Side-chain substitutions in a minibinder for a Blautia OmpR/PhoB-type domain

The target, from an OmpR/PhoB-type domain-containing protein of Blautia, has the sequence: MKDRRRCFGKMQMEEKQHLLIRKGREVRIGPYEFEVLFYMLEHIGAVVSREEINEALPSRKRDGGRNVDSHIKNLRRRLDMHDVILSVRSVGYRIDEEKFYRKVTGKDF

The starting design, a 79-residue minibinder, has the sequence: MKKAIKIVEKLQKELEKAEEKNDLFVSLKARILFKKVKEYFSEEAQEKLKKIKKKMNNNKKPIQEFLKLLLKELKKANQ

The site on the target comprises a strand (R5, R6, C7 and F8), the adjoining G9, a patch around L41, E42 and I44, and a helical face (E97, E98, F100, Y101 and T105) with F109 beyond it. The binder meets it mainly through its second helix, with a further contact from a loop at N58. All structures and binding outcomes here are computational estimates, and none has been measured. Every substitution is in the binder, and each step modifies the best design so far and is compared with it.

The first step combines K21S and F25M. Binder K21 lies against target R5 and C7 and makes a backbone hydrogen bond to C7, while F25 rests on target F8, G9, Y101 and T105. The modeled pair appears to impair binding severely. No reliable complex emerges, so neither substitution can be singled out.

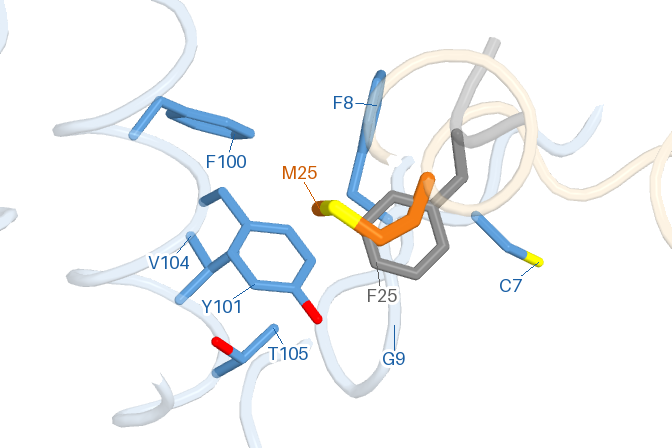
F25M near target F8, G9, Y101 and T105, with the old side chain gray, the new one orange and target residues blue. Throughout, dashed lines are the polar contacts of just the one model drawn; the discussion ignores those that don't recur across predictions.

Step two introduces I32V, K35N and N57Y. I32 sits against target E97, E98, Y101 and F109, K35 has no regular partner, and N57 grazes target E42 and H43. Predicted binding deteriorates. N35 gains a hydrogen bond to E97 and Y57 settles on E42 and H43, but the shorter V32 no longer reaches Y101. That lost hydrophobic contact may outweigh the gains.

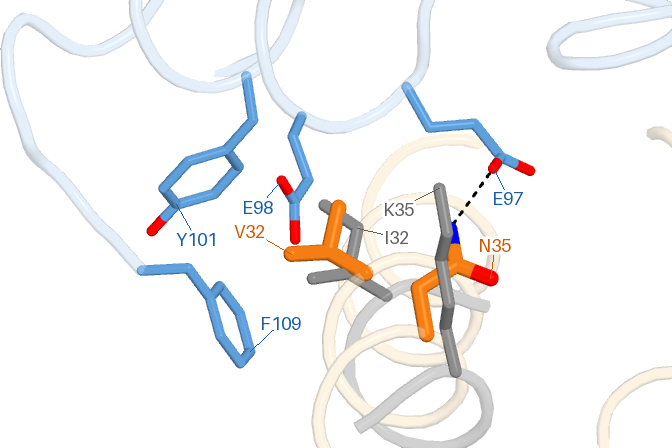
I32V and K35N with target E97, E98, Y101 and F109.

Step three pairs K21S, at the contact with target R5 and C7, with N22E, where the asparagine only brushes C7. This binder is expected to grip the target far worse. Its position on the target is uncertain, leaving no contacts from which to explain the result.

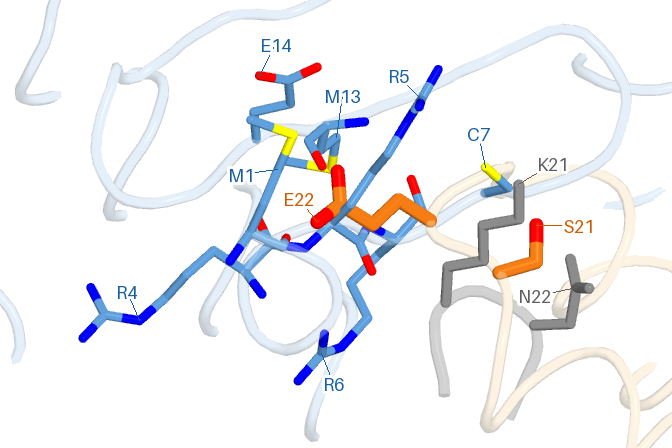
K21S and N22E, laid onto the earlier design's pose, near target R5, R6 and C7.

Step four makes A18L and L33I. A18 lies in a loop with no lasting target contact, and L33 just reaches target F109. The modeled complex is likely much looser. I33 leans on F109 and L18 finds no partner, while binder K21 loses both its contact with R5 and its backbone bond to C7. The substitutions may disturb the start of the helix indirectly, weakening its attachment to the target strand.

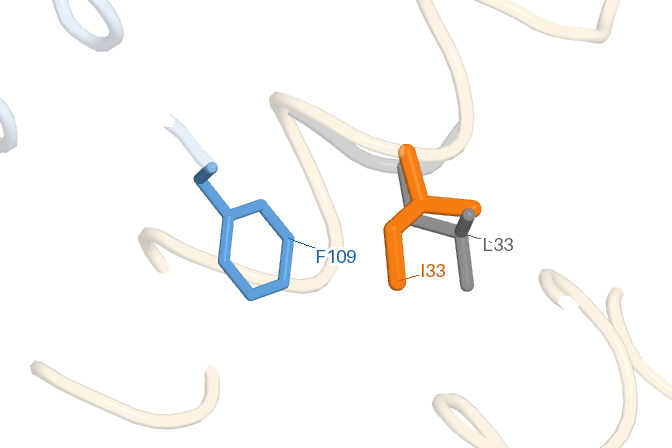
L33I beside target F109.

Step five brings together F25E, L33R and K35R. F25 covers target F8, G9, Y101 and T105, L33 is at the edge of F109, and K35 is unengaged. The combination greatly hurts computed binding, and no dependable pose is found. Placing a carboxylate among aromatic rings is a plausible cause, though it is not isolated here.

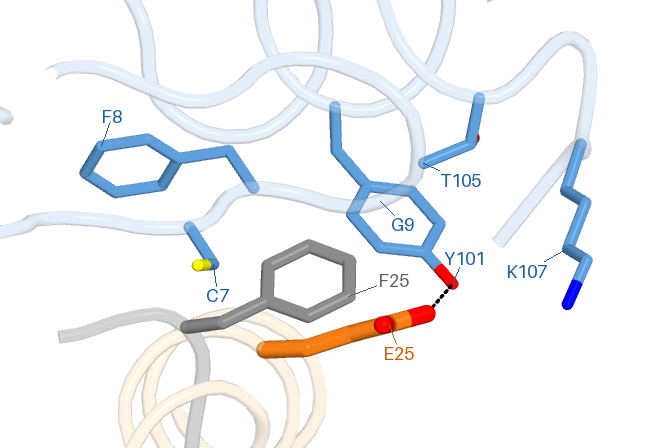
F25E among target F8, G9, Y101 and T105.

Step six combines F25E, at that same aromatic patch, with E20D, where the glutamate skims target R6. In silico, these should lower affinity sharply. D20 has no stable contact, and E25 only grazes C7, F8 and G9, giving up Y101 and T105. Binder L28 picks up F8, but K21 loses its backbone bond to C7. Glutamate probably cannot replace the nonpolar surface that links the target's strand and helix.

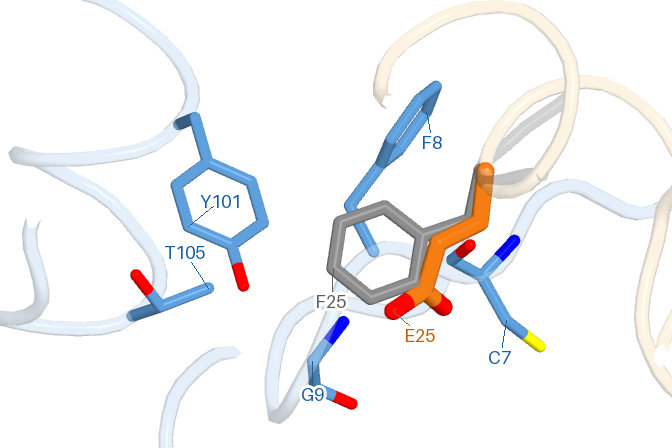
F25E with target C7, F8, G9, Y101 and T105.

Step seven tests N22M and I32F. N22 is marginally in contact with target C7, and I32 fits among E97, E98, Y101 and F109. As modeled, the pair appears to weaken binding greatly, and the binder cannot be placed with confidence. A rigid phenyl ring may be too bulky for position 32, although M22 could also contribute.

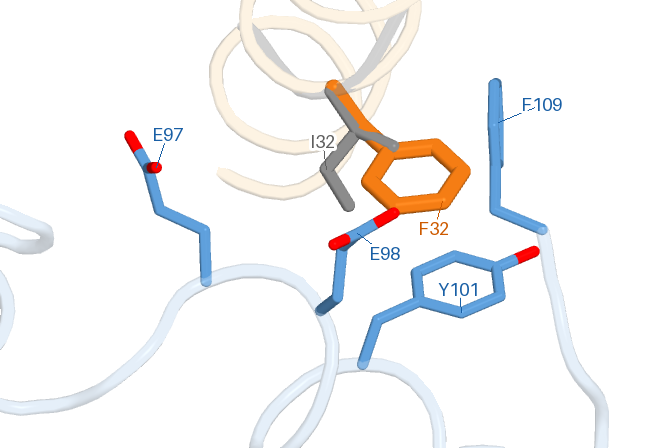
I32F, laid onto the earlier design's pose, with target E97, E98, Y101 and F109.

Step eight makes L28Y, K29F and L33A. L28 lies on target E97, F100 and Y101, K29 runs along Y101 and F109, and L33 brushes F109. Predicted binding falls steeply, with no credible arrangement of the two chains. Two adjacent new rings might crowd Y101 and keep the helix from lying close.

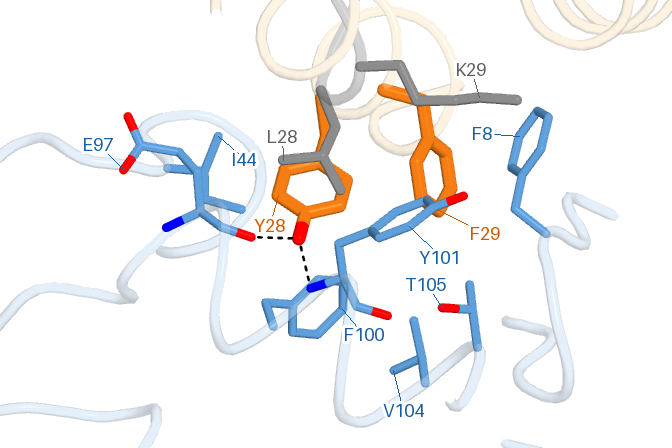
L28Y and K29F near target E97, F100 and Y101.

Step nine combines E19R, E20D and F25E. E19 has no consistent partner, E20 grazes target R6, and F25 spans the patch from F8 to Y101. The binder is predicted to hold the target far less well. R19 stays unengaged, D20 lightly meets target K2 and R5, and E25 again makes only glancing contact with C7, F8 and G9. All three variants carrying E25 fare very poorly, which suggests that this position is unsuited to a negative charge.

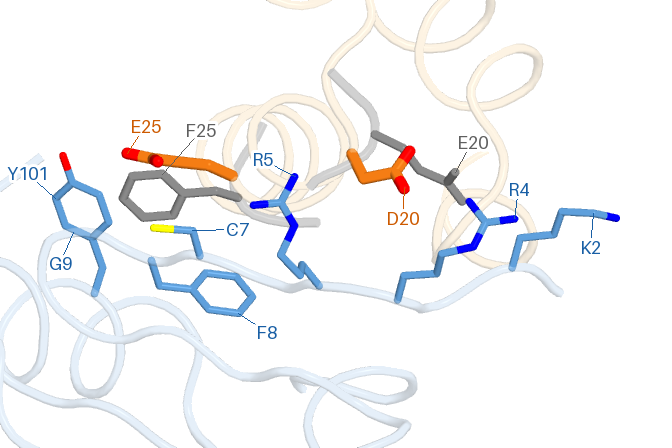
F25E and E20D with target K2, R5, C7, F8, G9 and Y101.

Step ten introduces K21S, L24A and N57Y. K21 holds its positive charge close to target R5, L24 lies on R6 and F8, and N57 skims E42 and H43. The modeled complex is likely tighter, and all three substitutions are carried forward in the new best design so far. S21 keeps the contact with R5 and the backbone bond to C7 without the like charge, A24 retains F8, and Y57 rests on E42. Relief of repulsion and a closer fit to the strand may both help. K21S and N57Y each appeared in poorer variants, however, so the credit belongs to the combination.

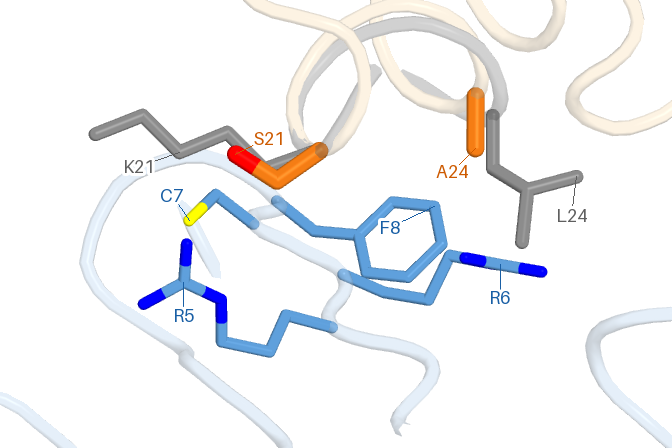
K21S and L24A against target R5, R6, C7 and F8.

Step eleven makes F25H and L28Y, replacing the residues that cover target F8, G9 and T105 and target E97 and F100, respectively, and that share Y101. The pair is very damaging to computed binding, and no trustworthy complex results. Histidine is more polar than phenylalanine and tyrosine is bulkier than leucine, so either could spoil this hydrophobic center.

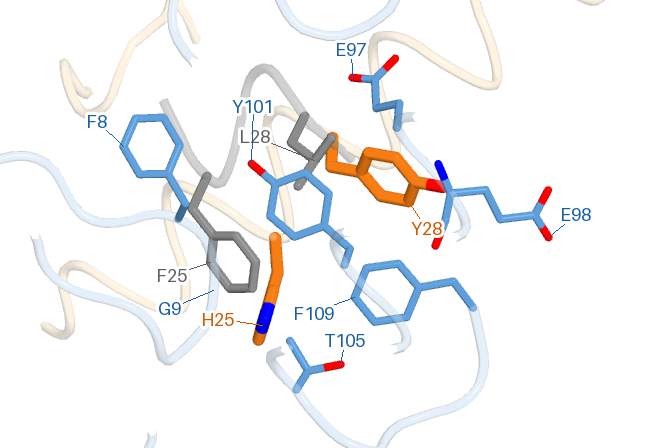
L28Y and F25H near target F8, G9, E97 and Y101.

Step twelve pairs K29A with Y57F. K29 contacts target Y101 and F109, and Y57 contacts E42. In silico, the pair should reduce affinity. F57 lies on L41 and E42, but A29 keeps only F109. Binder L33 and K36 gain packing against F109, while binder I7 loses it, F25 leaves G9, and a hydrogen bond from K36 to the F109 backbone disappears. The lysine's long stem may help organize this end of the site, though loss of the tyrosine hydroxyl may also matter.

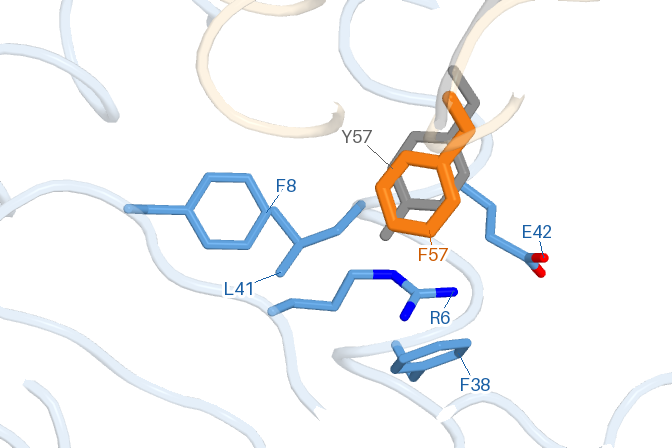
Y57F with target R6, F8, L41 and E42.

Step thirteen tests F25M, P62L and E73Q. F25 touches target F8, G9, Y101 and T105, whereas P62 and E73, in the fourth helix, have no steady target partners. The modeled substitutions appear to leave binding about the same and are not retained. M25 keeps F8 and Y101 but lets go of G9 and T105, and L62 and Q73 remain unengaged. In this background, unlike that of the first step, methionine seems adequate, perhaps because it still bridges the two aromatic residues.

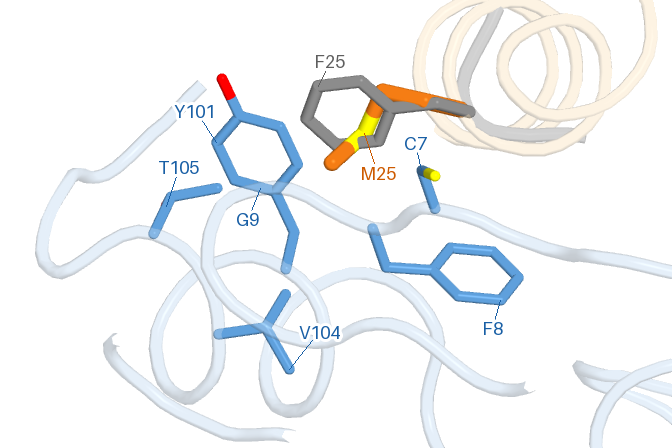
F25M with target F8, G9, Y101 and T105.

Step fourteen again makes F25M at the F8 and Y101 patch, now with K29L, where the lysine lies along target Y101 and F109. Predicted binding declines. M25 contacts F8 and Y101, and L29 keeps both of the lysine's partners. As with K29A, binder L33 and K36 settle on F109 while the I7 contact and the K36 hydrogen bond are lost. Since M25 was tolerated in the preceding step, the replacement of K29 is the likelier cause.

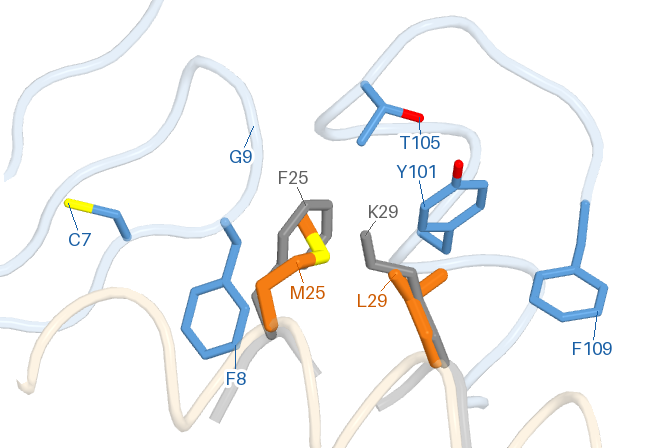
F25M and K29L with target F8, Y101 and F109.

Step fifteen introduces L28K, I32N and K36W. L28 and I32 flank target Y101 and both touch E97, while K36 bonds to the backbone of F109. The binder is expected to grip far more weakly, and its placement becomes unreliable. Two nonpolar side chains turn polar and the lysine's amino group is removed, any of which could be costly.

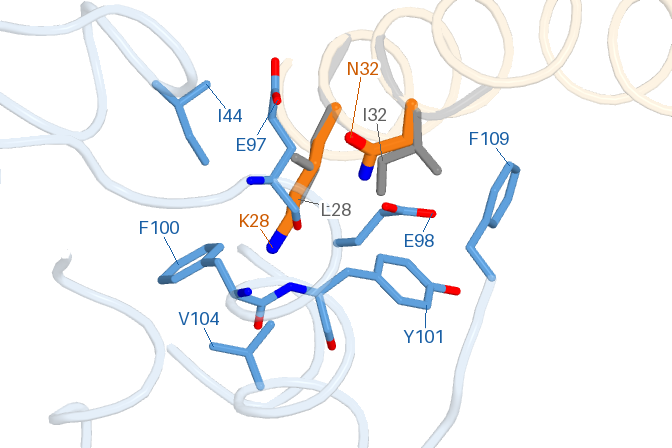
L28K and I32N, laid onto the earlier design's pose, near target E97, F100, Y101 and F109.

Step sixteen combines N22E and R31S. N22 lightly touches target C7, and R31 grazes I44 and E97. The modeled complex is likely tighter, so both substitutions are kept in the best design so far. E22 still only brushes C7, whereas S31 forms a hydrogen bond to E97, and binder Y57 gains contact with target F8. A short hydroxyl side chain may suit this spot better than a long, loosely engaged arginine, but a contribution from E22 cannot be excluded. With S21 and E22 now both accommodated, the result of step three evidently depends on the surrounding sequence.

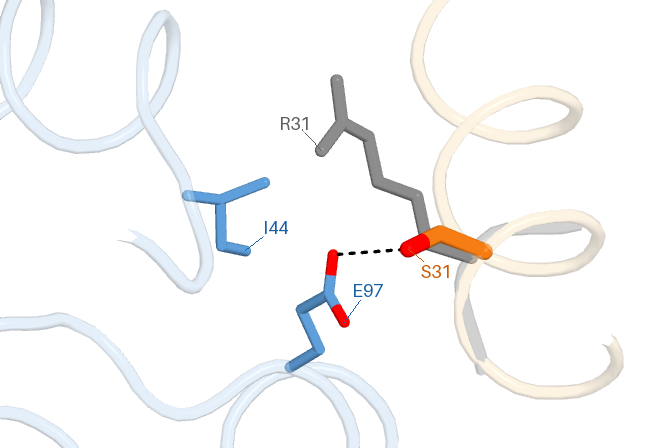
R31S with target I44 and E97.

Step seventeen makes A24R and L33W. A24 sits on target F8, and L33 just reaches F109. The pair substantially hurts computed binding. R24 contacts R6 and F8 and hydrogen-bonds to the backbone of target L41 and E42, and W33 lies on F109. Meanwhile binder L28 trades Y101 for I44, K36 loses its bond to F109, and Y57 leaves R6. The larger side chains seem to win their own contacts by displacing established ones.

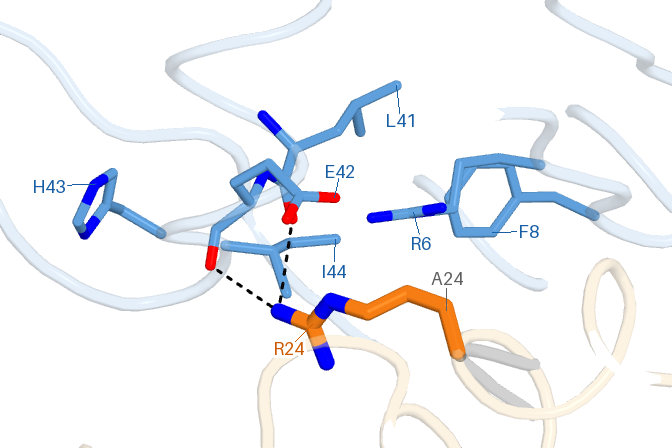
A24R with target R6, F8, L41 and E42.

The best design overall is that of step sixteen, which carries K21S, N22E, L24A, R31S and N57Y. It has a confidently modeled interface and is predicted to bind far better than the starting design. Its sequence is: MKKAIKIVEKLQKELEKAEESEDAFVSLKASILFKKVKEYFSEEAQEKLKKIKKKMYNNKKPIQEFLKLLLKELKKANQ

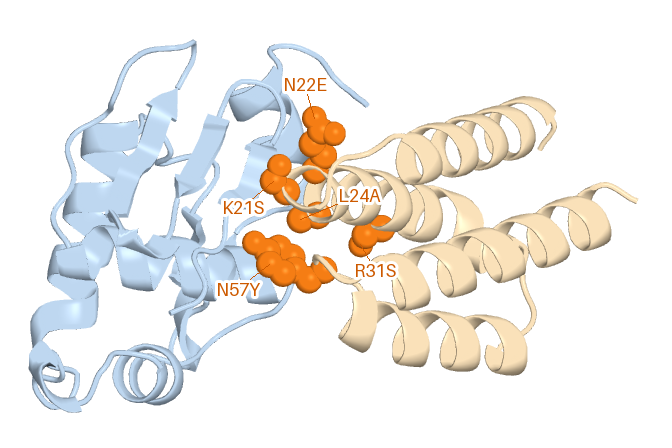
The whole final complex, with the target pale blue, the binder pale orange and side chains that differ from the start as orange spheres.

For this target, the predictions favor a helix with a hydrophobic center: binder F25 bridging target F8 and Y101, L28 on F100 and Y101, and I32 between Y101 and F109. Methionine can serve at 25 in a suitable background, but the variants with polar residues at these three positions, or with rings at 28 or 32, all fare much worse. Lysine is favored at 29, along Y101 and F109, and at 36, where it bonds to the F109 backbone.

Around this center, the predictions favor small residues: an uncharged S21 beside target R5, with its backbone bond to C7 preserved, A24 against F8, and S31 bonded to E97, which also forms a salt bridge with binder K35. In the loop, Y57 covers target R6, F8, L41 and E42. Added bulk at 24 and 33 is best avoided, as is any new contact gained at the expense of Y101. Because the substitutions were made in groups, these preferences are best supported in combination.